Q: The target is ParE, the toxin of the bacterial type II toxin-antitoxin system parDE.

Target sequence: MKVTFLKIAEAELDDAFEYYESVQNGLGFRFLTEVELSKARIQHFPFSYGERGKYSRRCLVQNLPYGLIYQYMEHKKEILIVAVSHLHRVPDYWSDHQCFH

Starting nanobody: EVQLVESGGGLVQPGRSLTLSCAASGFNITNAVLGWYRQAPGKQRELVAAIYKTTAYYADSVKGRFTISRDNAKNSIYLQMNSLRPEDTALYYCAILGGIRGDEPIRPRIAYWGQGTQVTVSS

Here is the predicted structure of the unmutated complex.
Amino acid sequence: MKVTFLKIAEAELDDAFEYYESVQNGLGFRFLTEVELSKARIQHFPFSYGERGKYSRRCLVQNLPYGLIYQYMEHKKEILIVAVSHLHRVPDYWSDHQCFH
Amino acid sequence: EVQLVESGGGLVQPGRSLTLSCAASGFNITNAVLGWYRQAPGKQRELVAAIYKTTAYYADSVKGRFTISRDNAKNSIYLQMNSLRPEDTALYYCAILGGIRGDEPIRPRIAYWGQGTQVTVSS
């Protein structure tokens, strides 16, 4: 199943990576590993995670205060990651992110 | 098909240097998390170094002696190993630790691995 990140979600991922590396070298790499595991869970179970706003669902990044916000385009069998969101961010700030039909 | 082919291993004396290379095919490494692992006989496979974009991580045992690098134009990863010690003796593997922003198929908890290249440091 194809997974694509919106450019703004990629920037959020990189910002989080840089933050964790600024805390301790290697924590950013642990963060990236946990994101990959969450991405894999979404690929296997795209409907299992709770809805977060219009058309979006959230899968938590394990052990870290982040979630992957995604849309599942069932007709295409494709997943679009629209945000890599810290859990204390304003809900649904990603609603204006790009979404293809 | 994703393939990783390591090269550059060999038998060297303590204090010498080696450069390991890893050629990737079927996968664009530009946005991937890349790493080198090693496994000595009777030990578990351990992470030696990782790189994401321009930021690198090193295991404490190799800091200051090893340097990971990448050449995106050649789709290749390198490990420069200086001041080699007998305890660096191991089978060294190149690995893709995840295609974070790629369309690459990734199974949970599985990195793509090469076949490995042997490094032996002895008198």

A: All structures and binding changes discussed here are computed predictions, not laboratory measurements.

Q: Numbering sequentially along each chain, what happens when the nanobody has alanine in place of Ile51 in CDR2 and asparagine in place of Gly99 in CDR3?

A: The design scores about level with the starting sequence, which remains the parent sequence. Either residue at 51 only grazes the target's Phe29. Position 99 keeps its backbone hydrogen bond to target Lys39 and adds one to target Glu36, and the binder's Gly102 backbone also reaches that lysine, without any net benefit.

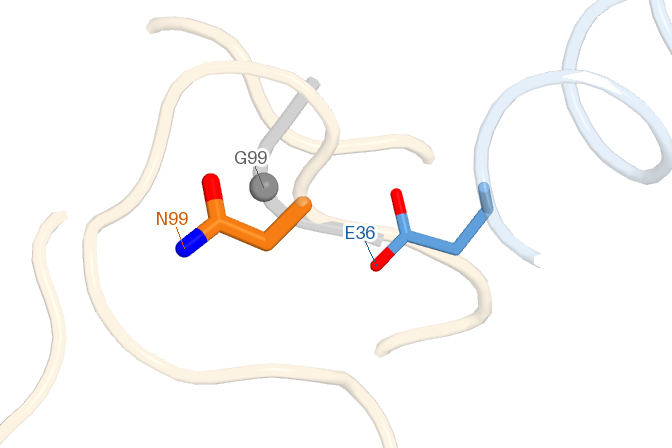
Asparagine in place of Gly99 near target Glu36, with the old residue gray, the new one orange and the target blue. Only one of the repeated predictions is pictured each time, with dashes for its possible hydrogen bonds; a bond that most other predictions lack is treated as absent in the text.

Q: What about phenylalanine in place of Tyr52 in CDR2, with aspartate in place of Leu97 in CDR3?

A: This pair underperforms the parent sequence in silico. The ring at 52 still rests against the target's Phe17, Phe29 and Leu32, but without its hydroxyl it loses the hydrogen bond to target Asp14. The binder's Asp97 also brings a negative charge near target Glu36. Either could be responsible.

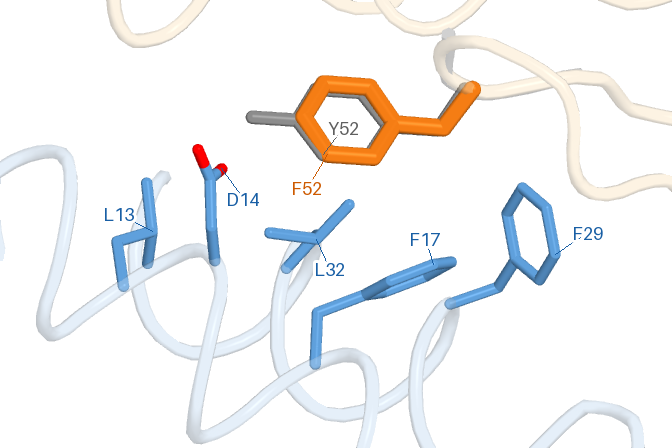
Phenylalanine in place of Tyr52, among target Leu13, Asp14, Phe17, Phe29 and Leu32.

Q: And serine in place of Tyr52, with isoleucine in place of Arg101 in CDR3?

A: That design scores far below the parent sequence. No reliable pose emerges, so only the old contacts offer clues. Serine is too small to cover the tyrosine's hydrophobic patch, and isoleucine cannot form arginine's salt bridges to the target's Glu10 and Asp14. The two effects cannot be separated here.

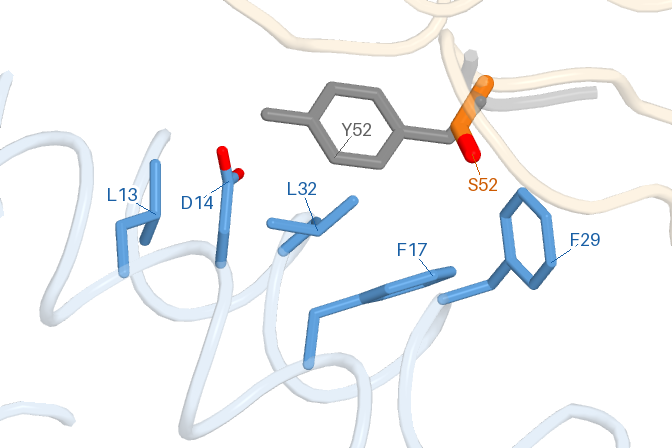
Serine in place of Tyr52, laid onto the parent's pose beside target Asp14, Phe17, Phe29 and Leu32.

Q: How does aspartate in place of Tyr57, in CDR2, fare?

A: It is predicted to destabilize the complex severely. The tyrosine lies against the target's Asn25, Gly26 and Phe29, whereas the variant cannot be placed with confidence. A short, charged side chain is probably a poor substitute for a broad ring on this surface.

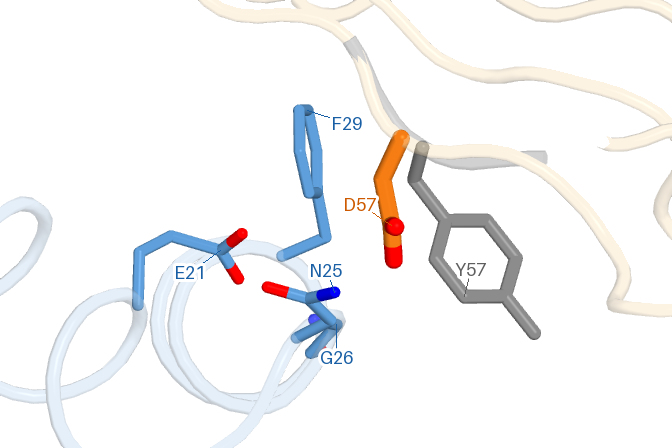
Aspartate in place of Tyr57, with target Glu21, Asn25, Gly26 and Phe29.

Q: What does asparagine in place of Gly99 do alone?

A: It outperforms the parent sequence in silico and is carried forward. Both residues make a backbone hydrogen bond to target Lys39, so the contacts do not explain the gain. Replacing flexible glycine may steady the loop, and the binder's Ala51 may have offset that benefit earlier.

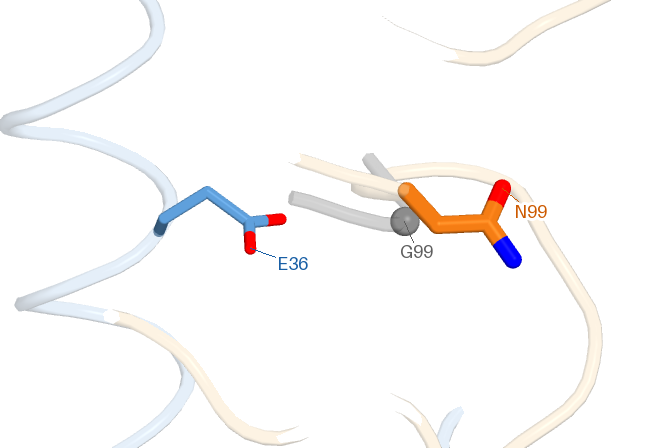
Asparagine in place of Gyla99's glycine, beside target Glu36.

Q: What if there is phenylalanine in place of Tyr57?

A: The prediction is essentially unchanged, and tyrosine stays. Phenylalanine covers the same target residues, Asn25, Gly26 and Phe29. Taken with the aspartate result, this suggests that the ring matters here and the hydroxyl is dispensable.

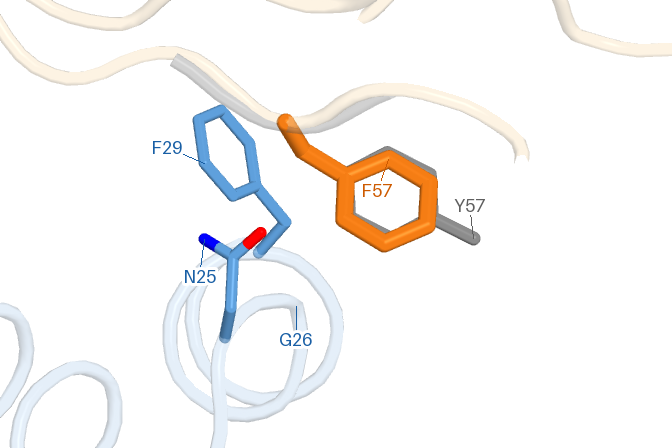
Phenylalanine in place of Tyr57, with target Asn25, Gly26 and Phe29.

Q: And arginine in place of Lys53, also in CDR2?

A: It roughly ties with the parent sequence and is not kept. Both side chains lean on target Asp14 and form a salt bridge with it, so either positive group seems to serve. A hydrogen bond appears between binder Thr55 and target Glu18, with no evident advantage.

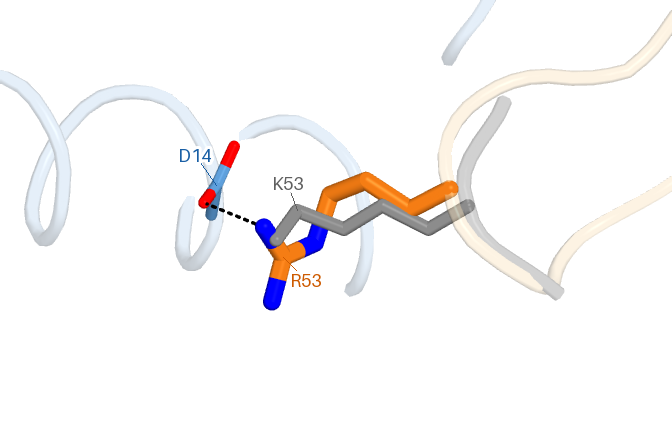
Arginine in place of Lys53, beside target Asp14.

Q: What comes of phenylalanine in place of Arg101?

A: This mutation is predicted to stabilize the complex and joins the parent sequence. Arginine touches target Glu10 and forms a salt bridge with target Asp14. Phenylalanine gives up the bridge but contacts the target's Phe5, Glu10 and Leu13, and covering that largely nonpolar patch plausibly outweighs the lost charge pair. Binder Thr55 also gains its hydrogen bond to target Glu18.

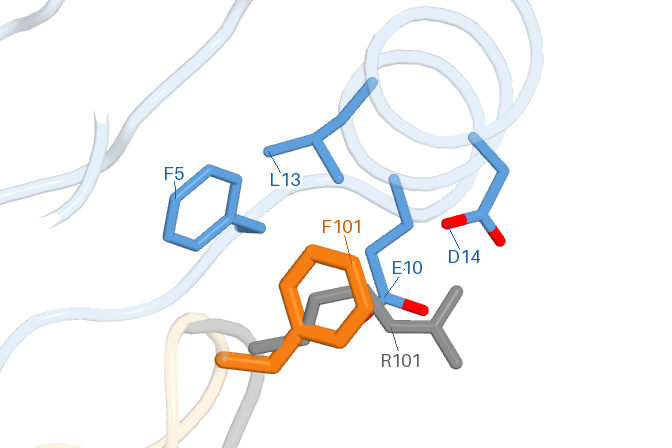
Phenylalanine in place of Arg101, among target Phe5, Glu10, Leu13 and Asp14.

Q: Further along CDR3, what about leucine in place of Ile106?

A: It makes no appreciable difference in silico, so isoleucine remains. The old side chain only brushes target Glu36, and leucine finds no lasting contact, which suggests that the interface is indifferent to this change in branching.

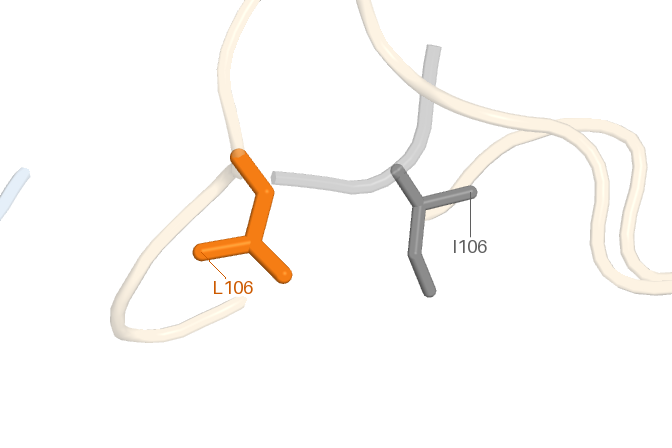
Leucine in place of Ile106, with the old binder laid onto the new pose.

Q: Suppose CDR3 has isoleucine in place of Leu97 and glutamate in place of Arg109?

A: The design scores on a par with the parent sequence, which stands. The old residues skim the target's Glu36 and Thr33, respectively, and neither replacement keeps a steady contact. Even a charge reversal seems tolerable at this fringe.

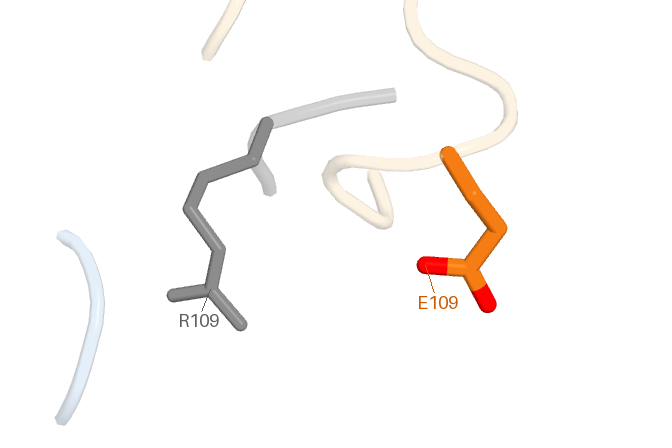
Glutamate in place of Arg109, with the old binder superimposed on the new pose.

Q: How about serine in place of Thr30 in CDR1 and serine in place of Asp103 in CDR3?

A: The predicted effect is neutral, and neither is adopted. Position 30 has no regular contact in either form. Ser103 keeps aspartate's contact with target Lys2, hydrogen bonds to the backbone of target Val3, and uses its own backbone to bond with target Gln43. These additions do not lift the design as a whole.

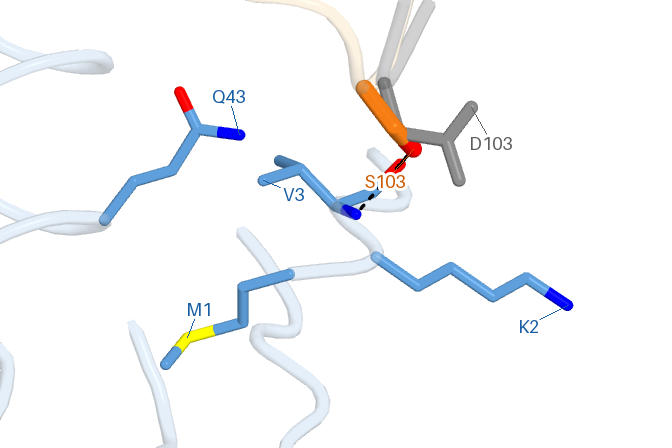
Serine in place of Asp103, with target Met1, Lys2, Val3 and Gln43.

Q: Back in CDR2, what follows from proline in place of Tyr52 and leucine in place of Tyr58?

A: The design underperforms by a wide margin in silico, and its pose is uncertain. Binder Tyr58 hardly reaches target Asn25, while Tyr52 bonds to target Asp14 and covers the neighboring hydrophobic patch. Proline removes both ring and hydroxyl and restricts the backbone, making it the likelier cause, though it is not tested alone.

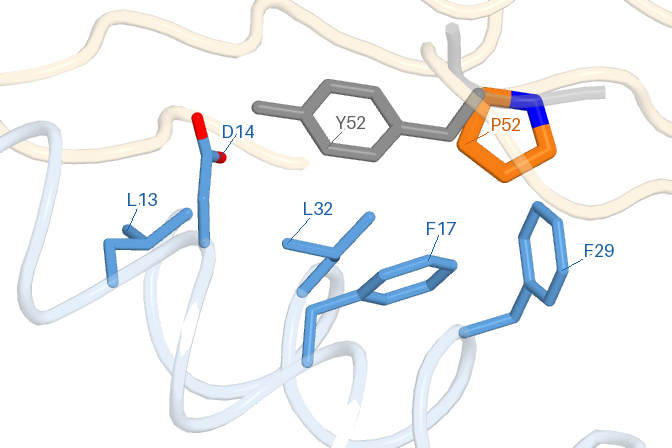
Proline in place of Tyr52, laid onto the parent's pose near target Asp14, Phe17, Phe29 and Leu32.

Q: And tyrosine in place of Ala56 in CDR2, with aspartate in place of Pro108 in CDR3?

A: Together they score below the parent sequence. The contacts leave this unexplained: position 56 keeps its backbone hydrogen bond to target Asn25, position 108 has no steady partner before or after, and binder Ile100 even gains a backbone bond to target Glu36. Added bulk or lost loop rigidity might contribute.

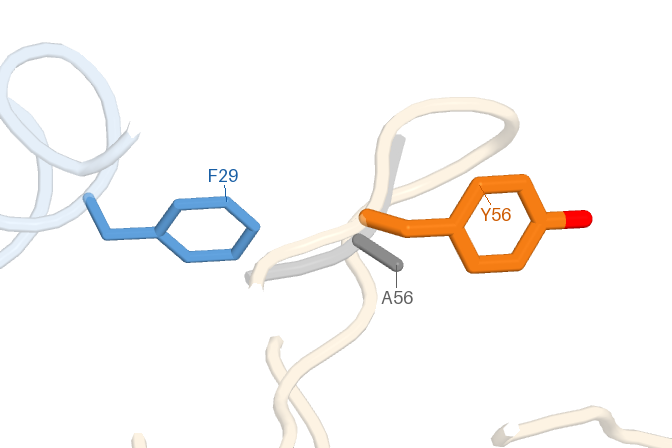
Tyrosine in place of Ala56, near target Phe29.

Q: What happens in CDR3 with histidine in place of Asn99 and glutamate in place of Gly102?

A: These mutations are predicted to destabilize the complex. Both positions retain backbone hydrogen bonds to target Lys39, but 99 loses the one to target Glu36 that it makes in the current parent sequence. The larger side chains may suit the loop's shape less well, though neither can be singled out.

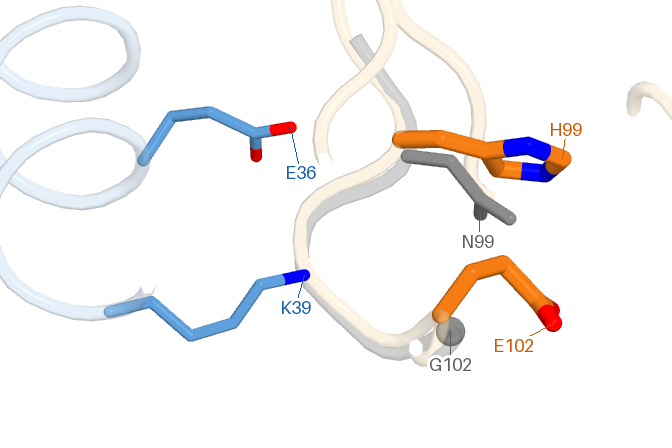
Histidine in place of Asn99 and glutamate in place of Gly102, with target Glu36 and Lys39.

Q: What about serine in place of Asp103, now with threonine in place of Arg107 in the same loop?

A: This design scores above the parent sequence and replaces it. Ser103 again adds bonds to the target's Val3 and Gln43. Where Arg107 has no settled contact, the compact threonine fits against Thr33, Glu36 and Leu37 on a target helix. Binder Ile100 gains a backbone bond to target Glu36, and binder Pro105 meets target Ala40. Since the earlier design with Ser103 is neutral, Thr107 or the combination may be responsible, but neither mutation is isolated.

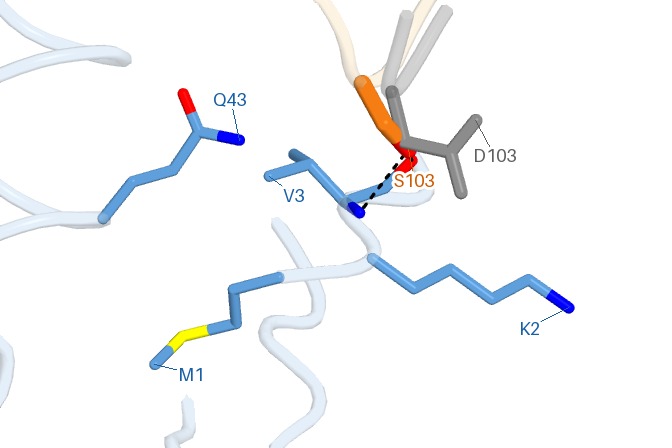
Serine in place of Asp103, beside target Met1, Lys2, Val3 and Gln43.

Q: How does asparagine in place of Phe101 compare?

A: It underperforms in silico, so phenylalanine stays. Asparagine touches and hydrogen bonds to target Glu10 but loses the target's Phe5 and Leu13. New contacts from binder Val33 to target Leu32 and binder Pro108 to target Thr33 do not compensate. This supports the idea that 101 benefits from a large nonpolar surface.

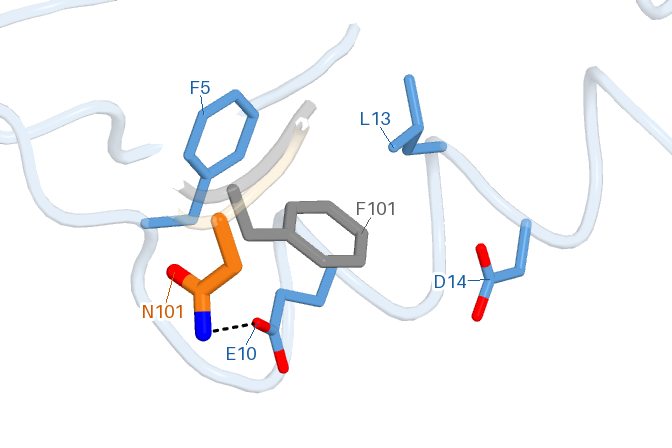
Asparagine in place of Phe101, among target Phe5, Glu10, Leu13 and Asp14.

Q: And next door, valine in place of Ile100?

A: The two designs score about alike, and isoleucine is retained. Valine keeps the contacts with the target's Leu13 and Glu36 and both backbone hydrogen bonds, while trading target Leu32 for Val35. Binder Thr107 slips off target Glu36. Either branched hydrophobic residue appears to fit.

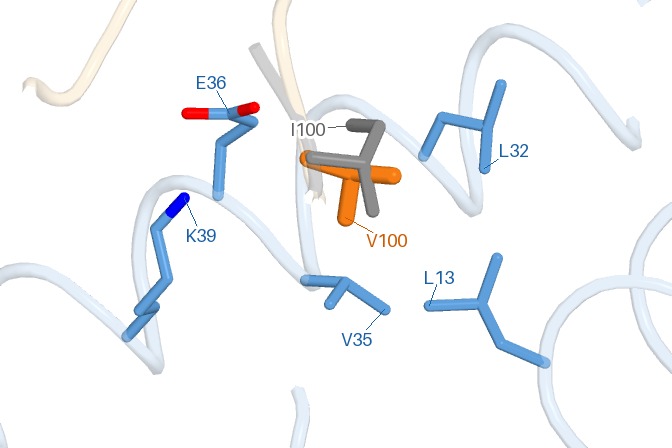
Valine in place of Ile100, with target Leu13, Leu32, Val35, Glu36 and Lys39.

Q: What of methionine in place of Thr55 in CDR2 and leucine in place of Pro105 in CDR3?

A: Predicted stability hardly moves, leaving the parent sequence as it is. Methionine still touches the target's Phe17 and Glu21, but meets Glu18 without threonine's hydrogen bond. Leucine reaches target Glu36 as well as Ala40. Meanwhile, binder Ser103 and Thr107 lose contact with target Lys2 and Glu36, respectively, so gains and losses may cancel.

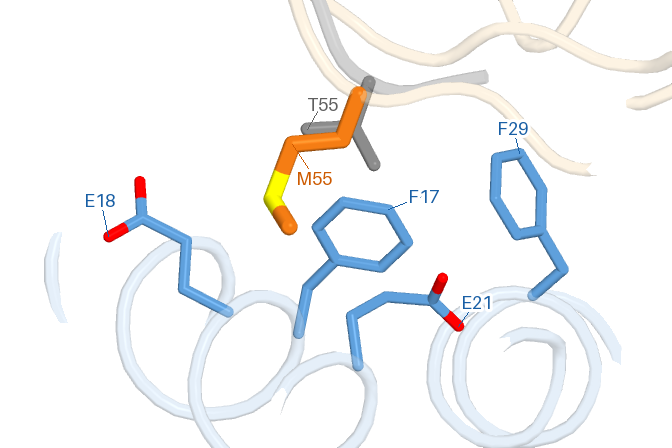
Methionine in place of Thr55, with target Phe17, Glu18, Glu21 and Phe29.

Q: Which design ranks highest overall?

A: It is the one with asparagine in place of Gly99, phenylalanine in place of Arg101, serine in place of Asp103 and threonine in place of Arg107. It scores far above the start, with a confidently predicted interface.

Its sequence: EVQLVESGGGLVQPGRSLTLSCAASGFNITNAVLGWYRQAPGKQRELVAAIYKTTAYYADSVKGRFTISRDNAKNSIYLQMNSLRPEDTALYYCAILGNIFGSEPITPRIAYWGQGTQVTVSS

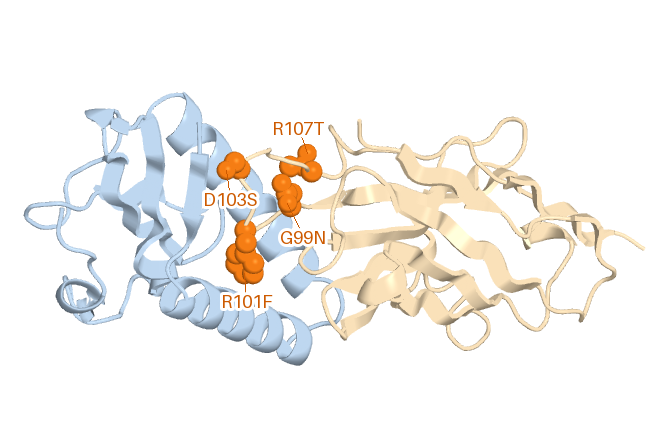
The whole final complex, with the target pale blue, the binder pale orange and the side chains that differ from the start as orange spheres.

Q: What does this target want from a binder?

A: In CDR2, the predictions favor two aromatic rings around the target's Phe29: tyrosine at 52, whose hydroxyl also reaches target Asp14, and tyrosine or phenylalanine at 57. Lysine or arginine at 53 pairs with that same aspartate.

In CDR3, they favor a branched hydrophobic residue at 100 and phenylalanine at 101, both against target Leu13. Asparagine at 99 and glycine at 102 suit a loop whose backbone bonds to the target's Glu36 and Lys39. Small hydroxyl-bearing residues at 103 and 107 are favored as a pair, one reaching the target's N-terminal strand and the other its helix.

The predictions argue against aspartate at 57 and a small polar residue such as asparagine at 101. Every design that replaces Tyr52 also scores lower, as do those pairing Tyr56 with Asp108 or His99 with Glu102, although each carries two mutations. Extra hydrogen bonds alone are a poor guide, so the modelled preference is to keep the target's hydrophobic patches covered and arrange polar contacts around them.